Client: The target is the acetolactate synthase small subunit from Bacillota.

Target sequence: MRKLVLSILARDGAGVLTRISGLFARRGYSILSISSGVAEQKGLSRLTVVAQGEPQILEQIGKQVKKLEDILEVDILEPEKSVLRELVMIKIKADHSKRQDVSSISDIFRAKVVDVAKDSMVLEATGDSVKIDGFIELLKEFEIMEIVRTGLSAIKRGCEYQN

Starting minibinder sequence: SRRIIFLSITIDLPEDASAKEQDDALEAAFEILYAQKDRFEEENGGDADVHFHIEVDYHKRGQQ

Structure prediction before any mutation:
Amino acid sequence: MRKLVLSILARDGAGVLTRISGLFARRGYSILSISSGVAEQKGLSRLTVVAQGEPQILEQIGKQVKKLEDILEVDILEPEKSVLRELVMIKIKADHSKRQDVSSISDIFRAKVVDVAKDSMVLEATGDSVKIDGFIELLKEFEIMEIVRTGLSAIKRGCEYQN
Amino acid sequence: SRRIIFLSITIDLPEDASAKEQDDALEAAFEILYAQKDRFEEENGGDADVHFHIEVDYHKRGQQ
């Protein structure tokens, strides 16, 4: 089992997402997350799909997605050749006695303390999946009250002709 | 007055969920997100930037 990250440029619509997810399900891939945001042109969305399954059919899934209506581009991203980032905001239960400890953890992960209240703090972090998962795991000792995740965004490094 | 709005759904599924169960859950999430996206765009003048994220959390349960 291996995680794959697909970057898909598509026209907006629930129908296109259903067709994409159906291809993964029928091929034995489990979707772990889907994130969507505006792409470089209005009316288009950049989808980042994280899925898990057997690596041997990875290229076939990319080709099948590429053939769907409303799909303009499909890239299977290699982590070493890509920038992978997610923004997370986490509200934890923390009173005055915990603030120094939380601030120290924040510094280690290069996160920001973006709110401090009587009995809570909000932290903001960006990073790849390993950093974000580690950050969340460490903060569990402070009782996580809320998590807001943007989902993974990913883009290939470098400039390539004929991509 | 352009706005940026984030919508997020977390889906809980058992680790042994069938492909159909996974597909049905994701389809339901897509429909909810797009209904909310359309509503927010109407309320904010039709040019709001709406981002969404679906996270699927797989958990253990005794099924067999």

Consultant: The structures and binding effects here, however plausible, are computed rather than measured.

Client: Is changing the binder with K37I, H51L and F52M predicted to improve binding?

Consultant: No, predicted binding is far worse, so the starting design remains our template. There, binder Phe52 pairs its backbone with target Ser36 and rests against target Leu17. Binder His51 meets target Gly37, while binder Lys37 only grazes target Asp12. The variant cannot be placed reliably, so its contacts are unknown and no single change can be blamed.

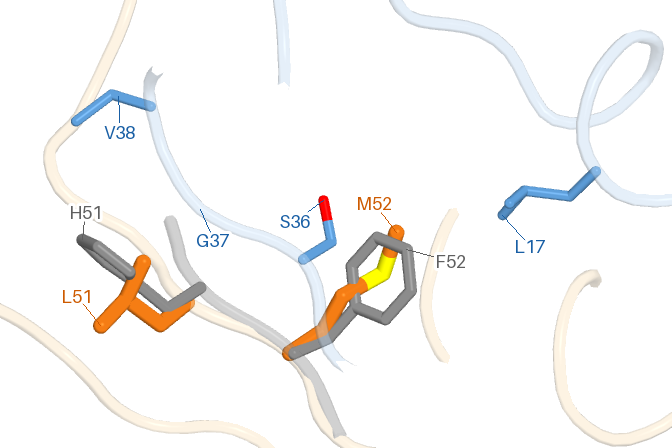
F52M and H51L are overlaid on the template's pose near target Leu17, Ser36, Gly37 and Val38, with old side chains gray, new ones orange and target residues blue. The close-ups each come from a single predicted structure, whose polar contacts are dashed; the text goes by what most predictions agree on, which may be fewer bonds.

Client: Does the A19G, L26Y, F30Y variant retain less predicted affinity than the template?

Consultant: Yes, far less, with no trustworthy bound structure. In the template's helix, Ala19 touches target Ala25, Leu26 touches target Ile31, and Phe30 nestles among target Leu17, Thr18, Ser21 and Ile34. The tyrosines may crowd this largely nonpolar patch or bury hydroxyls without partners.

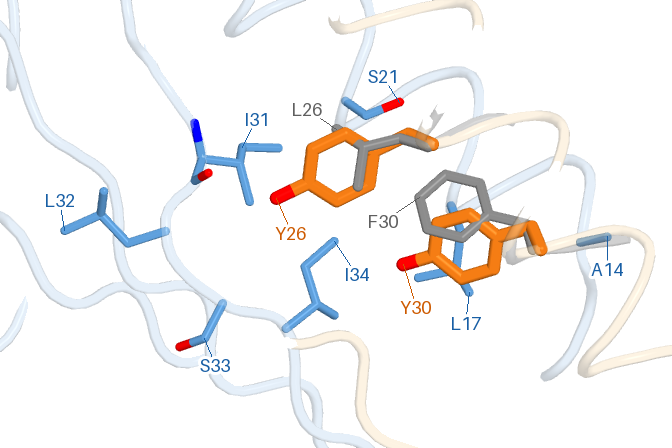
F30Y and L26Y are overlaid on the template's pose near target Leu17, Ser21, Ile31 and Ile34.

Client: Is the binder expected to bind better with L26I and H53Y?

Consultant: No, worse. Binder His53, on the second strand, hydrogen-bonds to target Ser35 and the target Ile34 backbone, and lies against target Thr150 and Gly151. Tyrosine enlarges that ring, while isoleucine reshapes the side chain facing target Ile31. The variant's placement is uncertain, leaving the cause open.

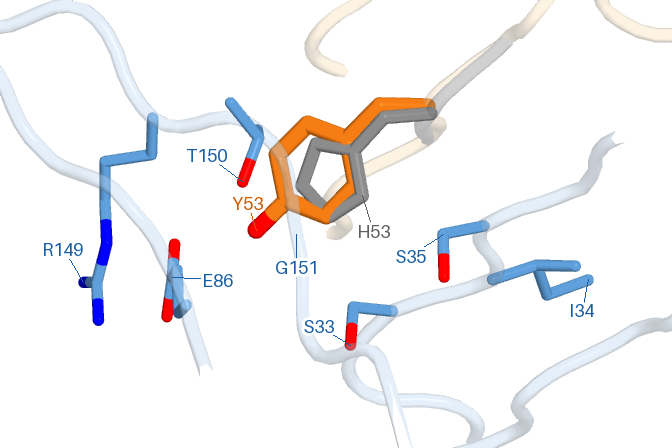
H53Y is shown with target Ser33, Ser35, Arg149, Thr150 and Gly151.

Client: Tell me whether F52L with I54W raises, lowers or preserves predicted binding.

Consultant: It lowers it sharply, and no dependable complex emerges. Binder Ile54 pairs backbone to backbone with target Ile34, as neighboring strands do in a sheet. Tryptophan might be too bulky for that pairing, and leucine at binder position 52 might cover target Leu17 less well.

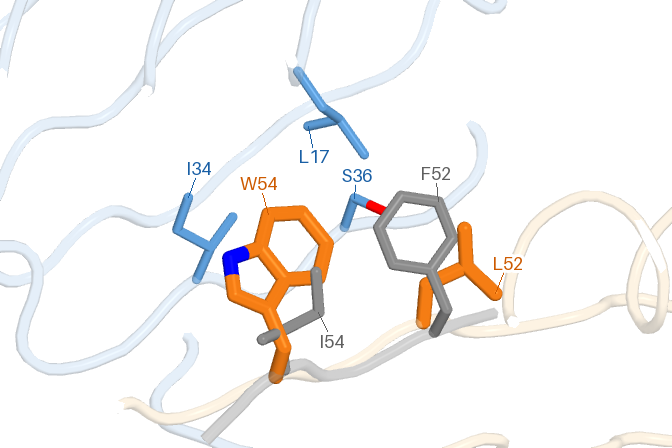
I54W and F52L are shown with target Leu17, Ile34 and Ser36.

Client: Are Q22H and Y34L harmful or helpful to the modelled complex?

Consultant: Neither; they are roughly neutral, and the template stays. Binder Gln22 only skims the target, whereas histidine settles against target Ala25 and Ile31. Binder Tyr34 covers target Gly13, Ala14 and Leu17 and hydrogen-bonds to the Gly13 backbone; leucine keeps only Ala14. The gain and loss may cancel.

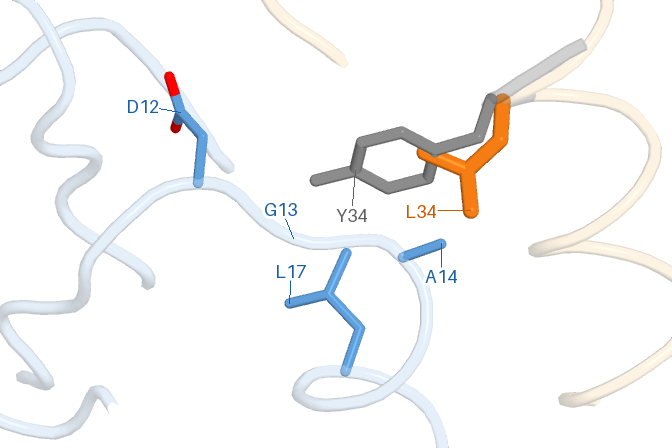
Y34L is shown with target Asp12, Gly13, Ala14 and Leu17.

Client: Do H53V, I54Y and V56E improve predicted binding?

Consultant: No, they make it much worse, and the new contacts cannot be read reliably. All alter the binder's pairing strand, where Val56 lies against target Ile31 and Leu32 and bonds to the latter's backbone. A glutamate would plausibly suit those greasy neighbors poorly, though either other change could also be responsible.

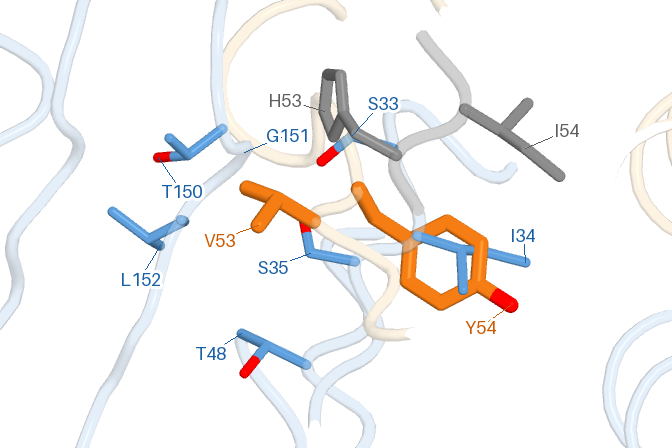
H53V and I54Y are overlaid on the template's pose near target Ile34, Ser35, Thr150 and Gly151.

Client: Does the Y34F, E55W variant retain less computed affinity than the template?

Consultant: No, about the same, and it is not adopted. Binder Phe34 keeps the ring's packing but loses the hydrogen bond to target Gly13, suggesting that bond is dispensable. Binder Trp55 leans on target Ser33 and Arg149, which glutamate hardly reaches, and binder Gln22 gains a bond to the target Tyr29 backbone, without net benefit.

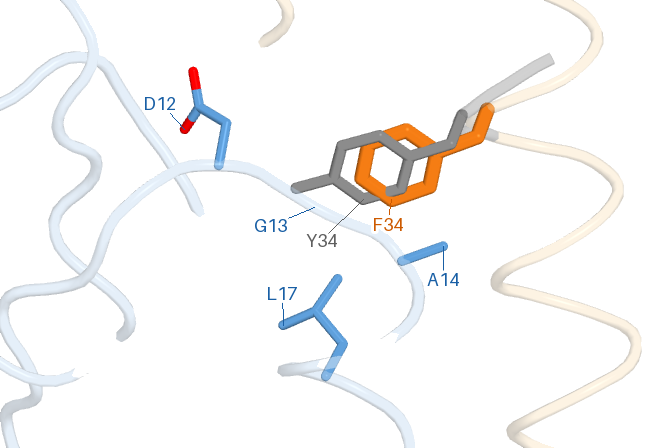
Y34F is shown with target Asp12, Gly13, Ala14 and Leu17.

Client: Is the binder predicted to bind better with F6Y and F30V?

Consultant: No, far worse, with no convincing docked arrangement. Binder Phe6, on the first strand, touches target Thr150 and here acquires a hydroxyl. At binder position 30, valine is probably too short to fill the ring's place by target Leu17 and Ile34, and it suits helices less well. Their effects are not separated.

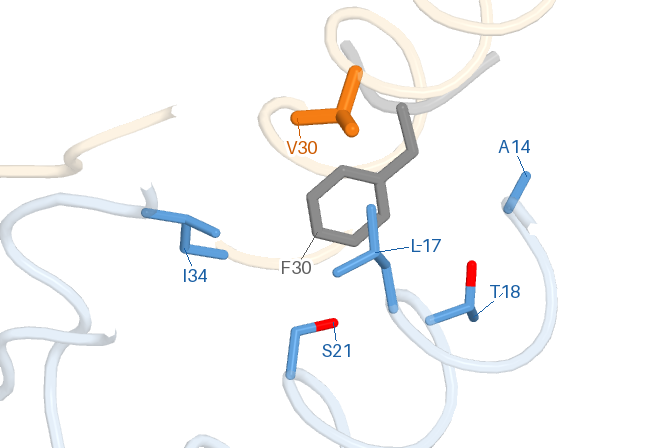
F30V is overlaid on the template's pose near target Leu17, Thr18, Ser21 and Ile34.

Client: Does Q22T with H53E raise, lower or preserve modelled binding?

Consultant: It lowers it greatly, leaving the binding geometry unresolved. Binder Gln22 has little target contact to lose, so suspicion falls on binder position 53, where a flexible acid replaces the ring lying against target Thr150 and Gly151. That remains an inference.

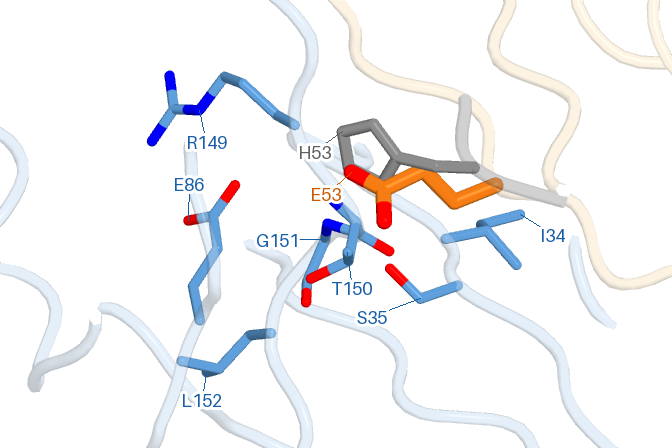
H53E is overlaid on the template's pose near target Ser35, Glu86, Thr150 and Gly151.

Client: Are D23L and Y58R harmful or helpful to the predicted complex?

Consultant: Helpful, and this variant becomes the template. Binder Asp23 scarcely meets target Ser21 and Gly22, but leucine fits against both, plausibly because a nonpolar group is easier to bury on that helix surface. Binder Arg58 keeps tyrosine's contact with target Ser30 and its bond to the target Ile31 backbone, while giving up target Leu32. Binder Gln22 also gains a bond to the target Tyr29 backbone. Either change could supply the benefit.

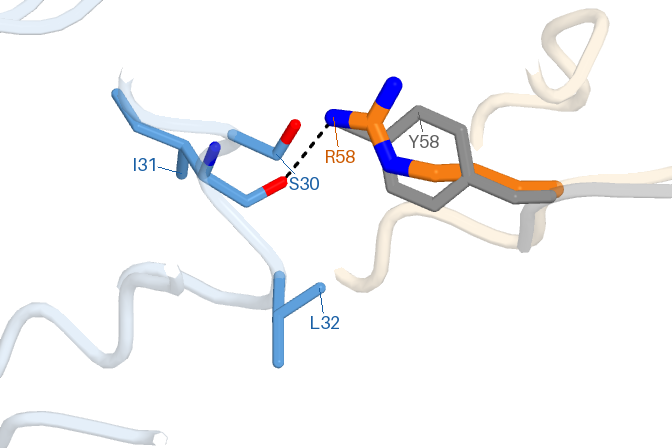
Y58R is shown with target Ser30, Ile31 and Leu32.

Client: Do E27I and H53A improve predicted binding over this template?

Consultant: No, they make it worse. Binder position 27 touches target Thr18 either way. Binder Ala53, however, loses histidine's bond to target Ser35 and only brushes target Thr150 and Gly151, making it the likelier cause. Binder Tyr34 and His51 also slip off target Asp12 and Ser36, respectively.

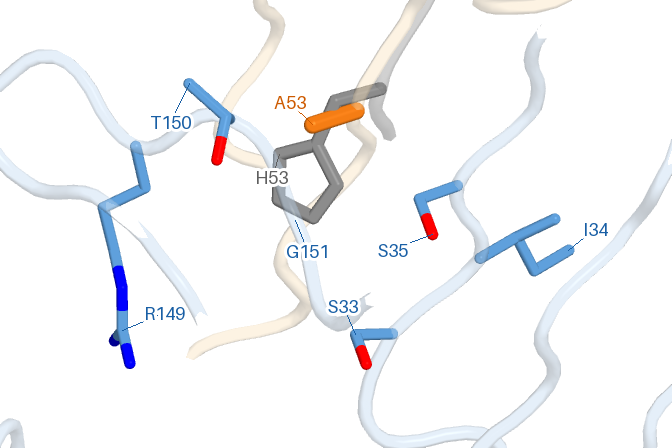
H53A is shown with target Ser35, Arg149, Thr150 and Gly151.

Client: Does the F52V, E55G variant retain less predicted affinity?

Consultant: Yes, it retains less. Binder Val52 maintains backbone pairing with target Ser36 but loses phenylalanine's packing there and on target Leu17. Binder Tyr34 loses its bond to target Gly13 too. Binder position 55 stays marginal to the interface, although glycine could loosen the strand.

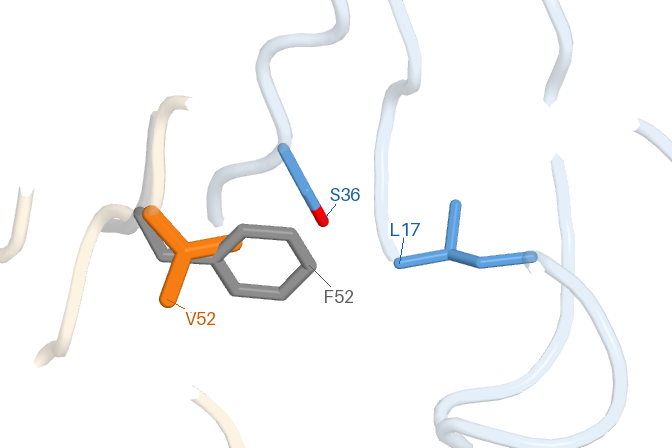
F52V is shown with target Leu17 and Ser36.

Client: Is the binder expected to bind better with E27D and D49K?

Consultant: No, about the same, so neither is kept. Binder Asp27 hydrogen-bonds to target Thr18 where glutamate simply rests on it, and binder Leu23 extends to target Ala25. Binder position 49 stays against target Val38 despite the reversal, so charge seems to matter little there.

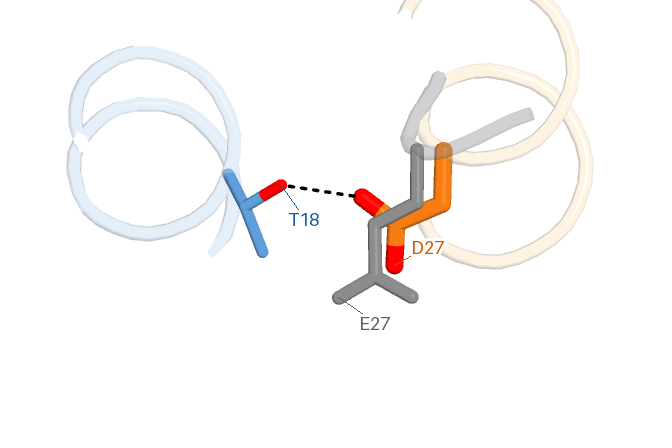
E27D is shown with target Thr18.

Client: Tell me whether A19G with E27K raises, lowers or preserves computed binding.

Consultant: It raises it, and both enter the template. Binder Lys27 touches target Thr18 as glutamate does, while binder Gly19 largely withdraws from target Ala25, which binder Leu23 now reaches. Binder Gln22 gains packing against target Ile31, binder Leu26 shifts from that residue to target Ile34, and binder Tyr34 loses its bond to target Gly13. The helix may sit differently, but these contacts do not clearly explain the gain.

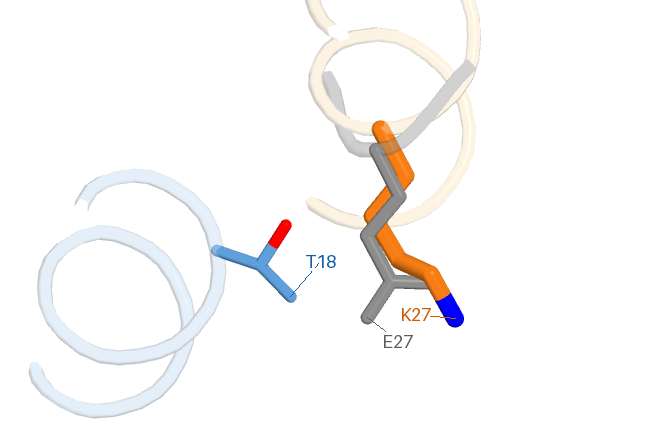
E27K is shown with target Thr18.

Client: Are K27E, H51D and R58Y harmful or helpful to the modelled complex?

Consultant: Very harmful, though the local contacts hardly show why. Binder Glu27 still meets target Thr18, binder Asp51 stays on target Gly37 and adds a bond to the target Val38 backbone, and binder Tyr58 regains target Leu32. Alongside other gains, binder Gln22 loses its Tyr29 bond and Ile31 packing on the target, and binder Leu23 leaves target Ala25. Each change makes the binder's net charge more negative, which might contribute.

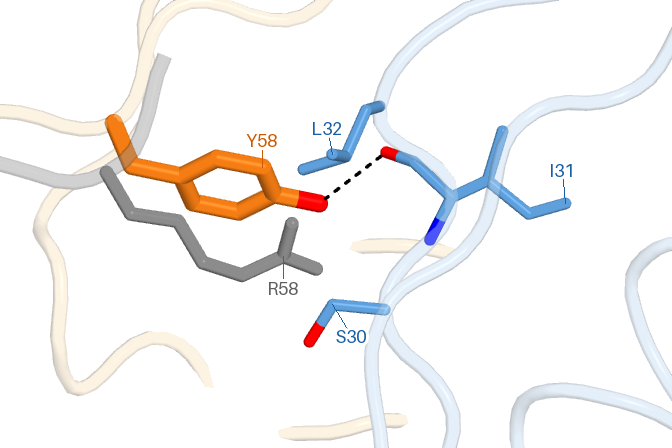
R58Y is shown with target Ser30, Ile31 and Leu32.

Client: Do S8Q and H51N improve predicted binding?

Consultant: No, they are roughly neutral, and the template stands. Binder Gln8, like serine, only grazes target Arg149. Binder Asn51 keeps the contact with target Gly37 and bonds to the target Val38 backbone, while binder Phe52 reaches target Ile34. Extra contacts need not bring an advantage.

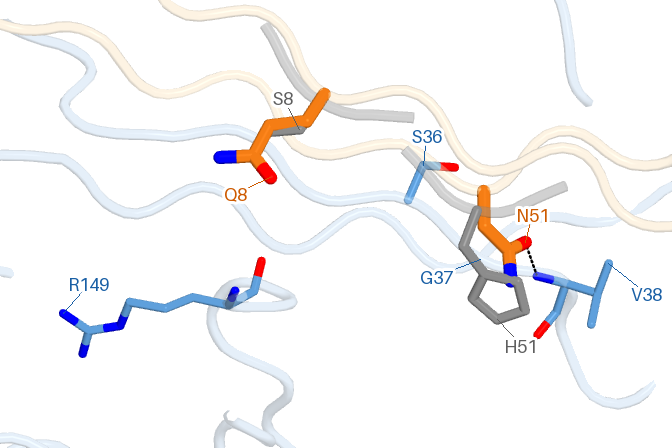
H51N and S8Q are shown with target Ser36, Gly37, Val38 and Arg149.

Client: Does the L23Y, I54L variant retain less modelled affinity than the template?

Consultant: Yes, less. Binder Tyr23 adds target Thr18 to leucine's contacts, and binder Leu54 preserves the pairing with target Ile34. Neighbors rearrange, however: binder Phe6 leaves target Thr150, binder Phe30 leaves target Ser21, binder Leu26 trades target Ile34 for Ser21, and binder His51 engages target Val38. The larger ring may displace the helix, or leucine may support the strand less well.

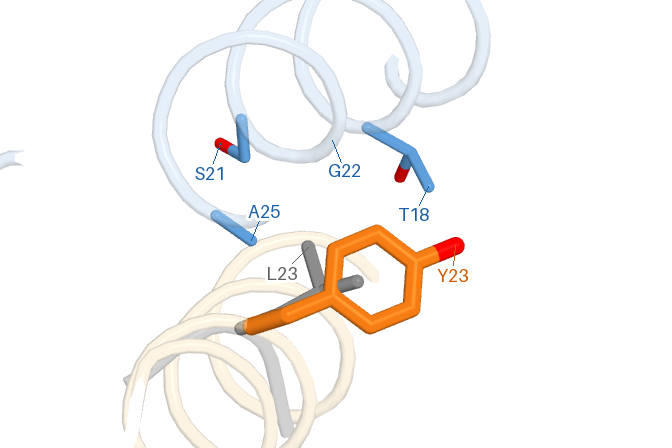
L23Y is shown with target Thr18, Ser21, Gly22 and Ala25.

Client: Is the binder predicted to bind better with S8Q, L33I and H53Y?

Consultant: Yes, better, and all are carried forward. Binder Tyr53 gives up the bond to target Ser35 but spreads across target Ser33 and Arg149 as well as Thr150 and Gly151. Binder Gln8 now bonds to the target Arg149 backbone, while binder position 33 has no lasting target contact before or after. Binder Tyr34 regains its bond to target Gly13, binder Phe52 replaces Leu26 against target Ile34, and binder Phe30 leaves target Ser21.

S8Q appears earlier in a neutral variant and H53Y in a worse one, so their value may depend on each other or on the surrounding sequence. A contribution from L33I cannot be excluded.

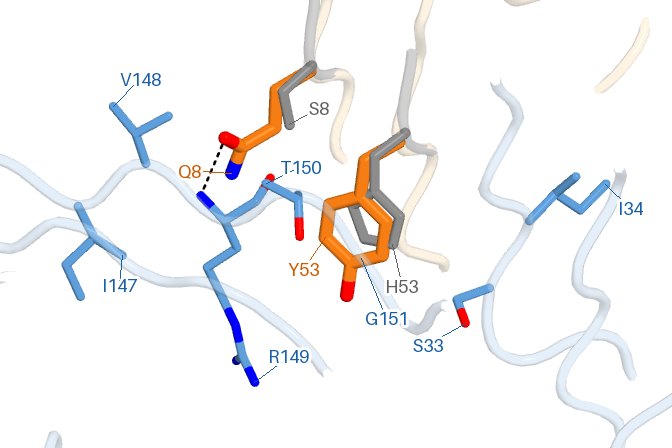
H53Y and S8Q are shown with target Ser33, Arg149, Thr150 and Gly151.

Client: Which design comes out best overall?

Consultant: That latest template, carrying S8Q, A19G, D23L, E27K, L33I, H53Y and Y58R. Its predicted binding is far better than the starting design's, and its interface is modelled with confidence.

Final sequence: SRRIIFLQITIDLPEDASGKEQLDALKAAFEIIYAQKDRFEEENGGDADVHFYIEVDRHKRGQQ

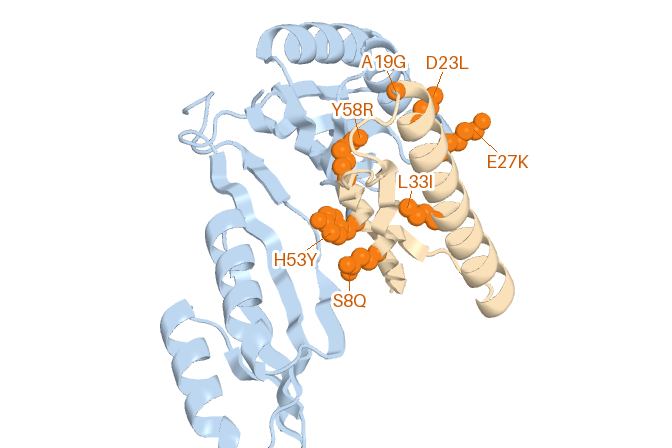
The whole final complex shows the target in pale blue and the binder in pale orange, with side chains that differ from the start as orange spheres.

Client: What does this target want from a binder?

Consultant: The predictions favor a paired strand with a helix packed alongside. Binder positions 52, 54 and 56 make backbone hydrogen bonds with target Ser36, Ile34 and Leu32. The preferred side chains are phenylalanine at 52, reaching target Leu17, and the branched, nonpolar isoleucine and valine at 54 and 56. Binder position 53 favors a ring over target Thr150 and Gly151, in the best design a tyrosine accompanied by binder Gln8.

On the binder's helix, they favor Phe30 against target Leu17 and Ile34, and leucine at 23 against target Ser21, Gly22 and Ala25. Binder Gln22 and Arg58 offer hydrogen bonds to the target backbone around Ile31. Binder Lys27 and Arg58 both belong to improved variants, though neither is tested alone. Binder positions 34, 49 and 55 appear more tolerant.

The predictions disfavor variants that shrink binder positions 30, 52 or 53, put large rings at 23, 26 or 54, or place acids at 51, 53 or 56. Because the changes come in groups, these preferences are firmer for the combinations than for any single residue.